# Mutational analysis of a minibinder against a barstar family protein

The target was a barstar family protein from Bradyrhizobium, possibly a single domain of the full protein. Its site comprised an exposed β-sheet surface and the flanking helices and loops. All structures and outcomes described here were computed predictions, and none was measured experimentally.

Target sequence: MTSKAALLATLAAQLGLPDYFGNTWDAFEECIRDLSWLPHGPVFVAHADVPLISDVSNAMTYVAILNDAVCKMSRSADHPLSVAFPPQYRDQVMWLLRADHARRT

Starting 88-residue minibinder: SESVEEIAKRAAKKIKNMSEKEKLNFAHYYALSKNPDYKKKAKKAVAKILEDAGYKDKKILKQIKKGNFRIVSIGKVKGDELWVLKNQ

A model of the two together, with the target as the first chain:
Amino acid sequence: MTSKAALLATLAAQLGLPDYFGNTWDAFEECIRDLSWLPHGPVFVAHADVPLISDVSNAMTYVAILNDAVCKMSRSADHPLSVAFPPQYRDQVMWLLRADHARRT
Amino acid sequence: SESVEEIAKRAAKKIKNMSEKEKLNFAHYYALSKNPDYKKKAKKAVAKILEDAGYKDKKILKQIKKGNFRIVSIGKVKGDELWVLKNQ
């Protein structure tokens, strides 16, 4: 999965978003922090690698959106959210989170 | 040749002392790694793992038994060894 549009389409399909879902980061962010259209129950997002790594700005945005959604959804959600990556990518994911934070200043 | 119950008992032993969130994550990702056709077989495995491990959130467990959970897989995911993103 190497393009933003393909990634967001895959997420929309597997999360059951309607076809009018815009393929934008803002639309994805709102959806992943909500999940209210799904029946109550946990949601798990698993990755085979770090998506969009050839486009670092988009990779940073994606990982940051997921991290924020996990923070918001983990305690009080009817939809506990979990996100996972292969362990060999842990340091890269952590770097992307720090890089995203730095550019927002 | 190993039954779902045998797999579940082994998995439950590994996680019985983990936090409730860690138990939930492990049960789902472990079931994914042992069952590529996750949607059909995972309900039994996940619920059994969590019950045998003493998972306490009965509301969540009830939803899992109904099949009310969602696995999103980006790429060809092998669930046997995954690192779970923690709050940063």

In the starting model, binder residues Arg70 to Ile74 paired as a strand with target Pro42 to Ala48. Binder helices 2 and 4 covered target Phe44 and Pro42, and the binder's C-terminal loop ran along target Val83 to Phe85. Each round mutated the working design, the best sequence up to that point, and mutations were carried forward only where stated.

## The sheet face and adjoining loops

Round 1 introduced N25Q+N68D. Binder Asn25, in helix 2, had hydrogen-bonded to target Ser82, and the loop residue Asn68 had rested on target Pro39. In this binder, the pair was a large setback for predicted binding. No reliable pose emerged, so contacts could not explain the loss.

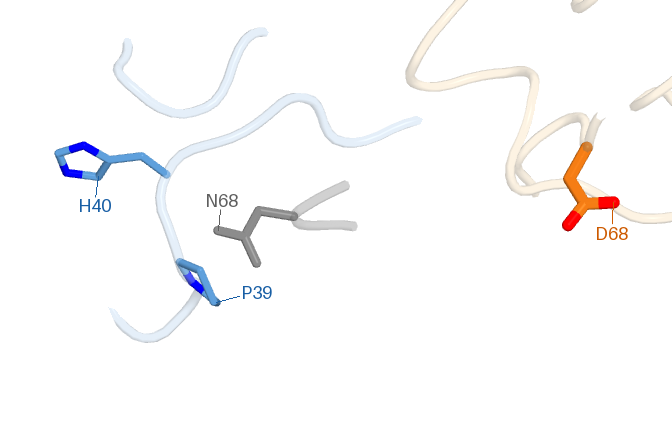
N68D near target Pro39 and His40, with the variant overlaid on the earlier pose (old side chain gray, new orange, target residues blue). Each close-up shows one of several predicted models, with close polar atoms joined by dashes; the text goes by what most predictions agree on, which may be fewer bonds.

Round 2 tested Q63K+I71M. Binder Gln63, in helix 4, had contacted target His40, and Ile71, in the strand, had lain against target Phe44. With these mutations, affinity was expected to decrease sharply. Lys63 found no stable partner, Met71 only grazed the target, and binder Asn25, His28 and Phe69 lost contacts, suggesting a wider loosening over the sheet.

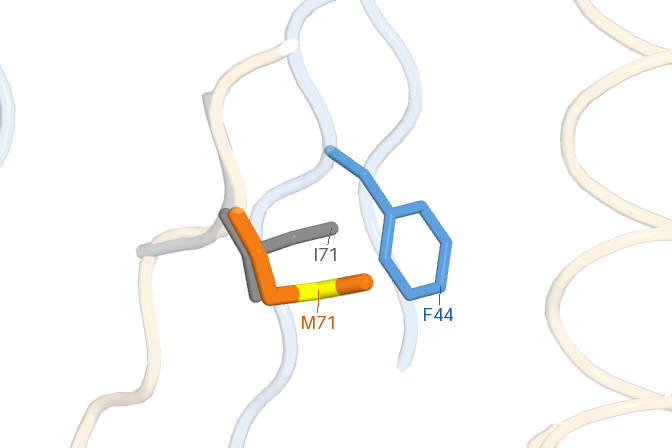
I71M beside target Phe44.

Round 3 made V77T+E81L in the C-terminal loop. Binder Val77 had contacted target Ala46 and His47, while Glu81 had brushed target Pro86 and Pro87. Where these changes were made, modelled affinity slipped. Thr77 exchanged target His47 for Ala48, and Leu81 remained peripheral. A hydroxyl may have suited position 77 less than a methyl group, although it was not tested alone.

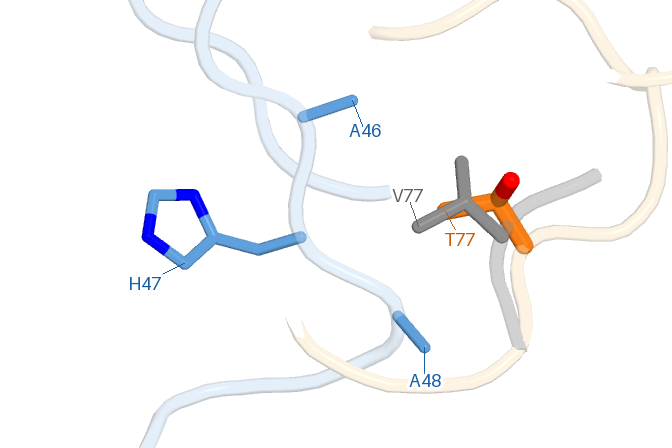
V77T with target Ala46, His47 and Ala48.

Round 4 combined N25L+V77H+L85Q. Binder Asn25 had bonded to target Ser82, Val77 had met target Ala46 and His47, and Leu85 had lain against target Asn67 and Val83. With all three in place, the binder was predicted to underperform the working design. Leu25 traded its hydrogen bond for packing against target Phe44 and Ala84. His77 bonded to the target's Ala46 backbone and Gln85 to target Asn67, but these bonds may not have repaid the cost of taking polar groups out of water.

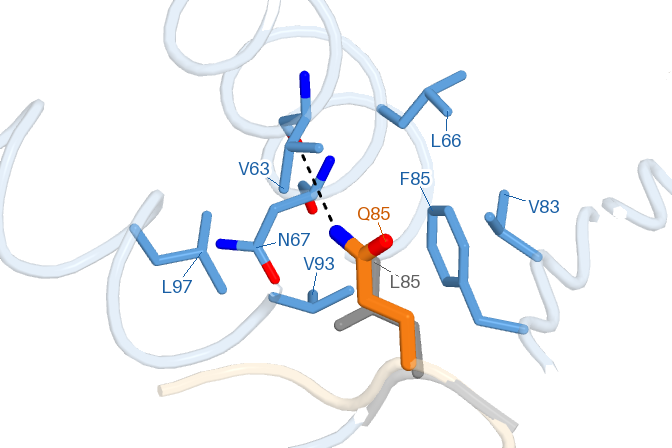
L85Q among target Leu66, Asn67, Val83 and Phe85.

Round 5 examined Q63E+F69L, at binder residues that had touched target His40 and Pro42, respectively. The computed effect on binding was detrimental. Both new side chains contacted target Pro42, while binder Asn25 lost its bond to target Ser82, possibly reflecting a shift of helix 2.

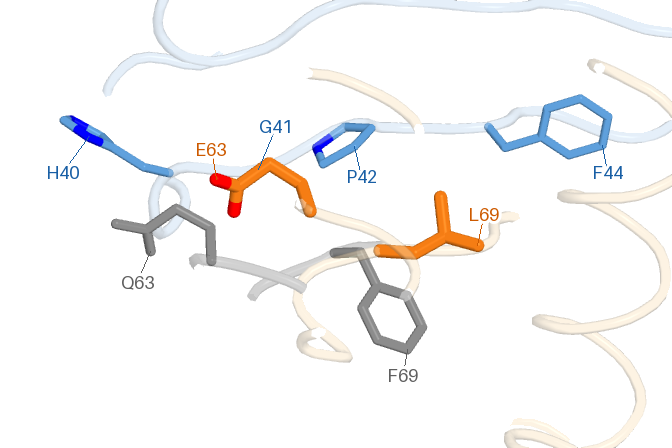
Q63E+F69L near target His40, Pro42 and Phe44.

Round 6 introduced N25D+K86P. Binder Asn25 had bonded to target Ser82, whereas Lys86 had scarcely reached target Asn67. In this binder, the pair was an improvement for predicted binding, and it entered the working design. Asp25 kept the bond and added contact with target Phe44. Pro86 touched the target only lightly, but neighboring Leu85 gained target Leu66 and Phe85, and binder Asn87 moved from target Cys71 to Ser74. Proline may have stiffened the loop, and aspartate is a good hydrogen-bond acceptor, but their contributions were not separated.

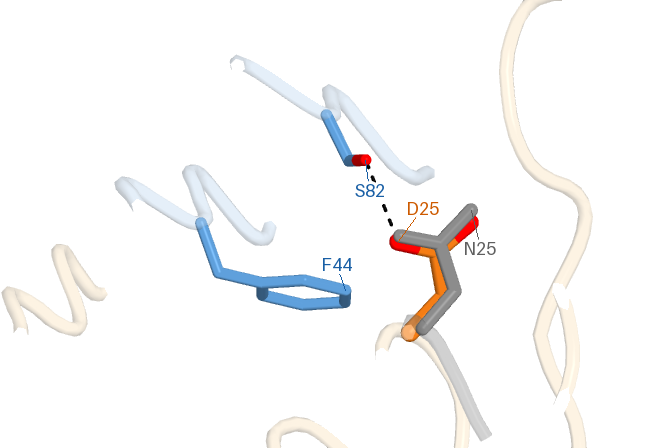
N25D with target Phe44 and Ser82.

Round 7 tested D25G+N68S+L85Y. Binder Asp25 had engaged target Phe44 and Ser82, Asn68 had met target Pro39, and Leu85 had sat among target Leu66, Asn67, Val83 and Phe85. With these mutations, affinity was expected to decrease greatly. Gly25 and Ser68 made only glancing contacts. Tyr85 bonded to target Asn67 and reached Val93 and Leu97, but left Leu66. Both the bulkier ring and a helix-weakening glycine were plausible causes.

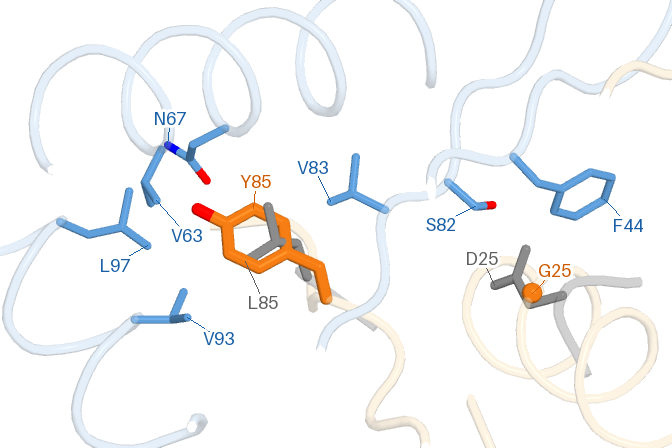
D25G+L85Y with target Phe44, Asn67, Ser82 and Val83.

Round 8 made Y29F+F69R. Binder Tyr29, in helix 2, had covered target Phe44 and Ala46, and Phe69 had rested on target Pro42. Where the pair was introduced, modelled affinity fell steeply. Arg69 still reached target Pro42, but Phe29 had no lasting contact, and binder Asp25 and His28 also lost interactions. Either the missing hydroxyl or the new charge may have unseated helix 2.

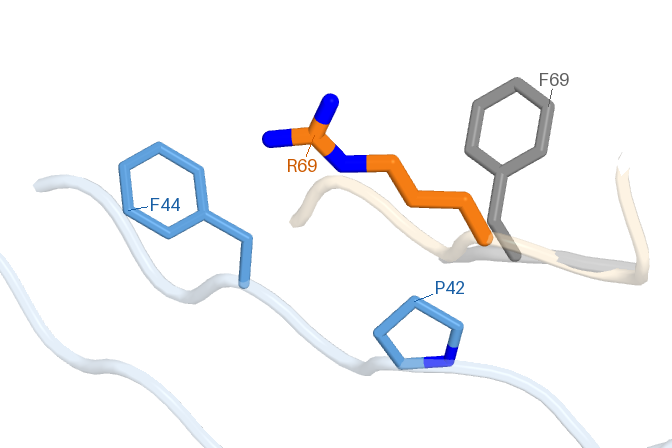
F69R beside target Pro42 and Phe44.

Round 9 placed K21H+L32S in helix 2, where binder Lys21 had grazed target Ser82 and Leu32 had grazed target Ala46. With both in place, the binder was predicted to underperform the working design. His21 remained marginal, Ser32 lost touch with the target, and binder Tyr29 left target Phe44, although helix 4 gained contacts. Leu32 may have helped to position Tyr29.

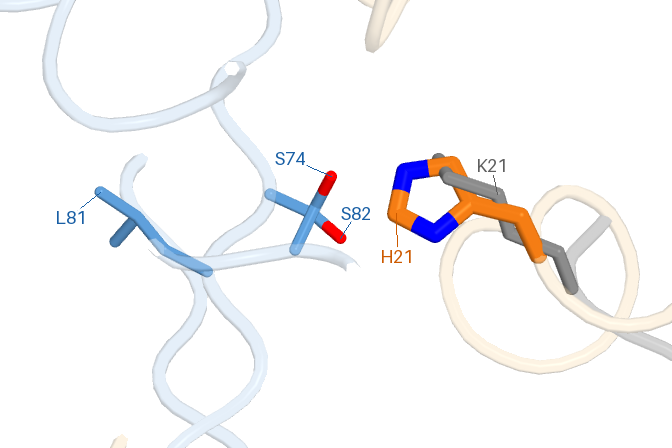
K21H near target Ser74, Leu81 and Ser82.

## The sheet edges and flanking helices

Round 10 combined H28R+W83F+V84T. Binder His28 had contacted target Pro42 and Phe44, Trp83 had lain among target Phe85, Arg90, Val93 and Met94, and Val84 had skimmed target Ser82 to Ala84. The computed effect on binding was favorable, and all three were carried forward. Arg28 retained target Phe44, Phe83 kept the tryptophan's partners, and Thr84 settled against target Val83 and Ala84. The smaller ring apparently sufficed, and threonine's preference for extended backbones may have helped, but no single mutation could be credited.

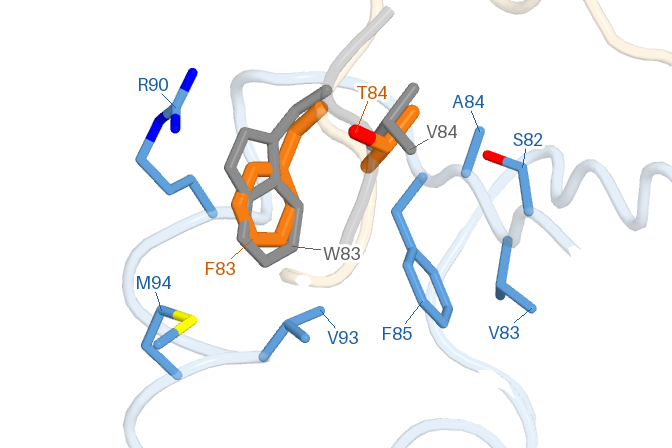
W83F+V84T with target Val83, Ala84, Phe85, Arg90, Val93 and Met94.

Round 11 introduced I60R+R70T. Binder Ile60, in helix 4, had touched target Pro42. Arg70, besides pairing through its backbone, had contacted target Val43 and bonded to the target's Gln14 backbone. In this binder, the pair was an improvement for predicted binding and joined the working design. Arg60 stayed on target Pro42, while Thr70 preserved the pairing and contacted target Leu38 and Val43. Binder Tyr29 and Leu32 gained contacts on the sheet. A compact, β-branched residue may have suited the strand, although Arg60 could equally have contributed.

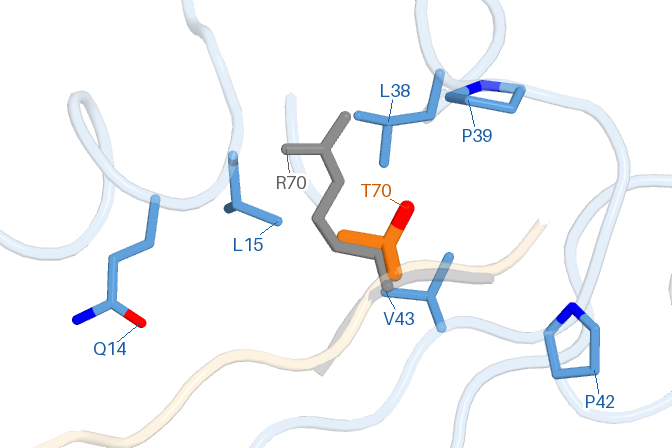
R70T among target Gln14, Leu38, Pro42 and Val43.

Round 12 tested K39R+V72A. Binder Lys39, in helix 3, had hydrogen-bonded to target Gln14, and Val72 had fitted against target Gln14, Leu15 and Val45. With these mutations, affinity was expected to decrease sharply. Neither new residue held target Gln14, and binder Ile74 lost target Leu7, although Ala72 kept its backbone pairing. The lost bond and the reduced nonpolar bulk were both likely contributors.

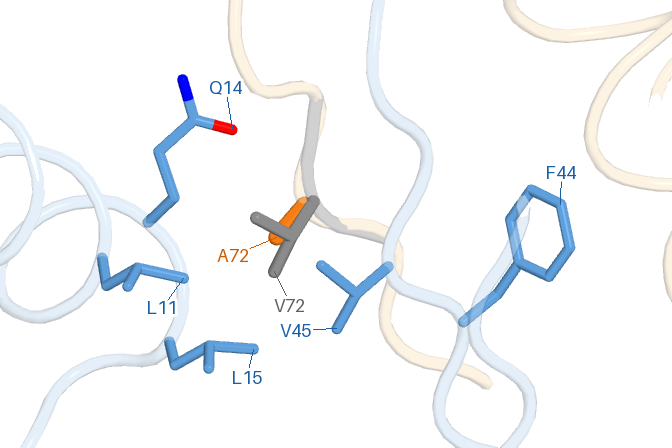
V72A with target Gln14, Leu15 and Val45.

Round 13 made R28Y+F83Y. Binder Arg28 had lain on target Phe44, and Phe83 among target Phe85, Arg90, Val93 and Met94. Where the tyrosines were introduced, modelled affinity slipped. Tyr28 retained target Phe44, but Tyr83 lost its packing with target Phe85 and Met94, and binder Leu24 left target Pro42. The hydroxyl at position 83 may have fitted poorly in that largely nonpolar recess.

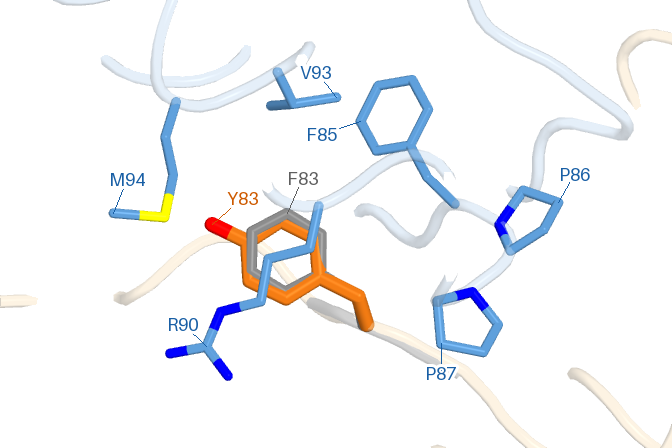
F83Y among target Phe85, Arg90, Val93 and Met94.

Round 14 combined L24I+Y29M+K39R. Binder Leu24 had touched target Pro42, Tyr29 had spanned target Phe44, Ala46 and Ala84, and Lys39 had bonded to target Gln14. With all three in place, the binder was predicted to fall far short of the working design. Ile24 and Arg39 made no stable contact, Met29 missed target Ala84, and binder Asp25 and Leu32 lost their partners. Helix 2 seemed less well seated, though the repeated failure of Arg39 to hold target Gln14 may also have mattered.

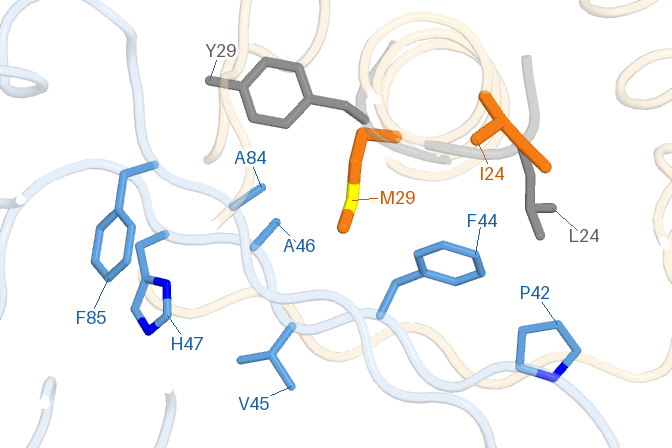
L24I+Y29M over target Pro42, Phe44, Ala46 and Ala84.

Round 15 examined Q63Y+E81V+L85Y. Binder Gln63 had brushed target His40 and Gly41, Glu81 had contacted target Pro87, and Leu85 had occupied the pocket formed by target Leu66, Asn67, Val83 and Phe85. The computed effect on binding was strongly detrimental. The complex could not be modelled with confidence, leaving the cause unresolved, although Tyr85 had also accompanied the large loss in round 7.

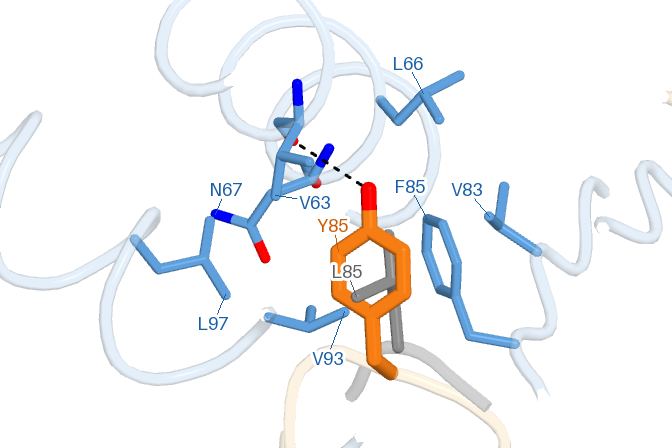
L85Y near target Leu66, Asn67, Val83 and Phe85.

Round 16 introduced L85R+Q88R. Binder Leu85 had occupied that same pocket, and the terminal Gln88 had just reached target Cys71. In this binder, the pair was a large setback for predicted binding. No dependable pose was obtained, so the cost of burying a charge remained only a possible explanation.

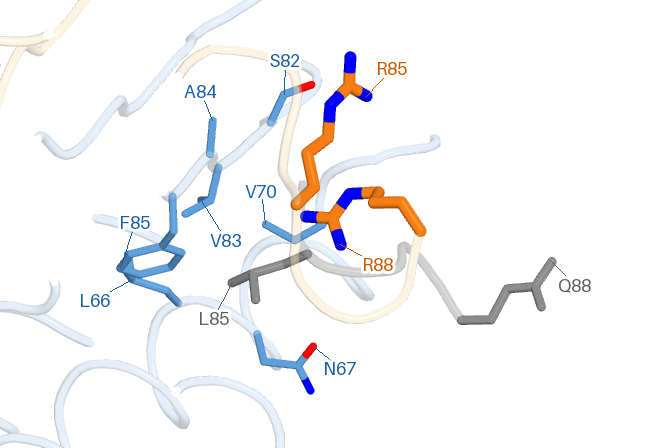
L85R+Q88R near target Leu66, Asn67, Val70 and Val83.

## The complete interface

The best design emerged from round 11 and carried N25D+H28R+I60R+R70T+W83F+V84T+K86P. Its interface was confidently modelled, and its predicted binding was far better than that of the starting design.

Final sequence: SESVEEIAKRAAKKIKNMSEKEKLDFARYYALSKNPDYKKKAKKAVAKILEDAGYKDKKRLKQIKKGNFTIVSIGKVKGDELFTLPNQ

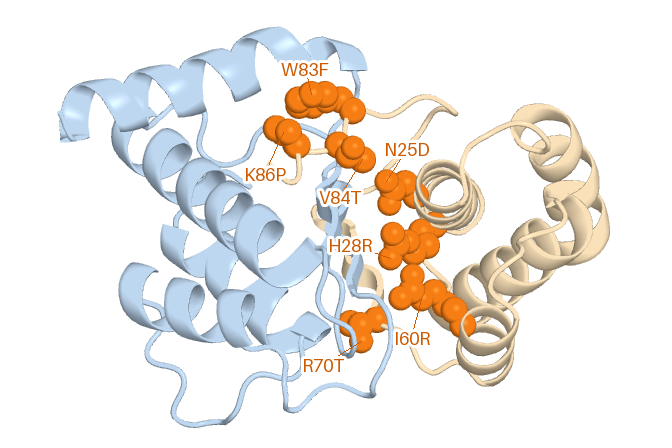
The final complex, with the target pale blue, the binder pale orange and side chains that differ from the start as orange spheres.

The predictions favored a binder that paired its backbone with both edges of the target sheet. Along target Pro42 to Ala48, this meant β-branched binder residues: Thr70 and the nonpolar Val72, Ile74 and nearby Val77. Along target Val83 to Phe85, it meant a nonpolar aromatic at binder position 83 and leucine at 85, accompanied by Thr84 and Pro86. On the sheet face, the favored binder covered target Pro42 and Phe44 with Leu24, Arg28, Tyr29, Leu32, Arg60 and Phe69. It also offered a short hydrogen-bonding side chain at position 25 to target Ser82, and Lys39 to target Gln14.

The predictions disfavored variants with polar, charged or aromatic replacements for binder Leu85, tyrosine at 83, alanine at 72, polar residues at 77, arginine at 39, or substitutions of Tyr29 or Phe69. Extra hydrogen bonds did not ensure better predicted binding. Because every round combined mutations, these preferences for individual positions remained inferences.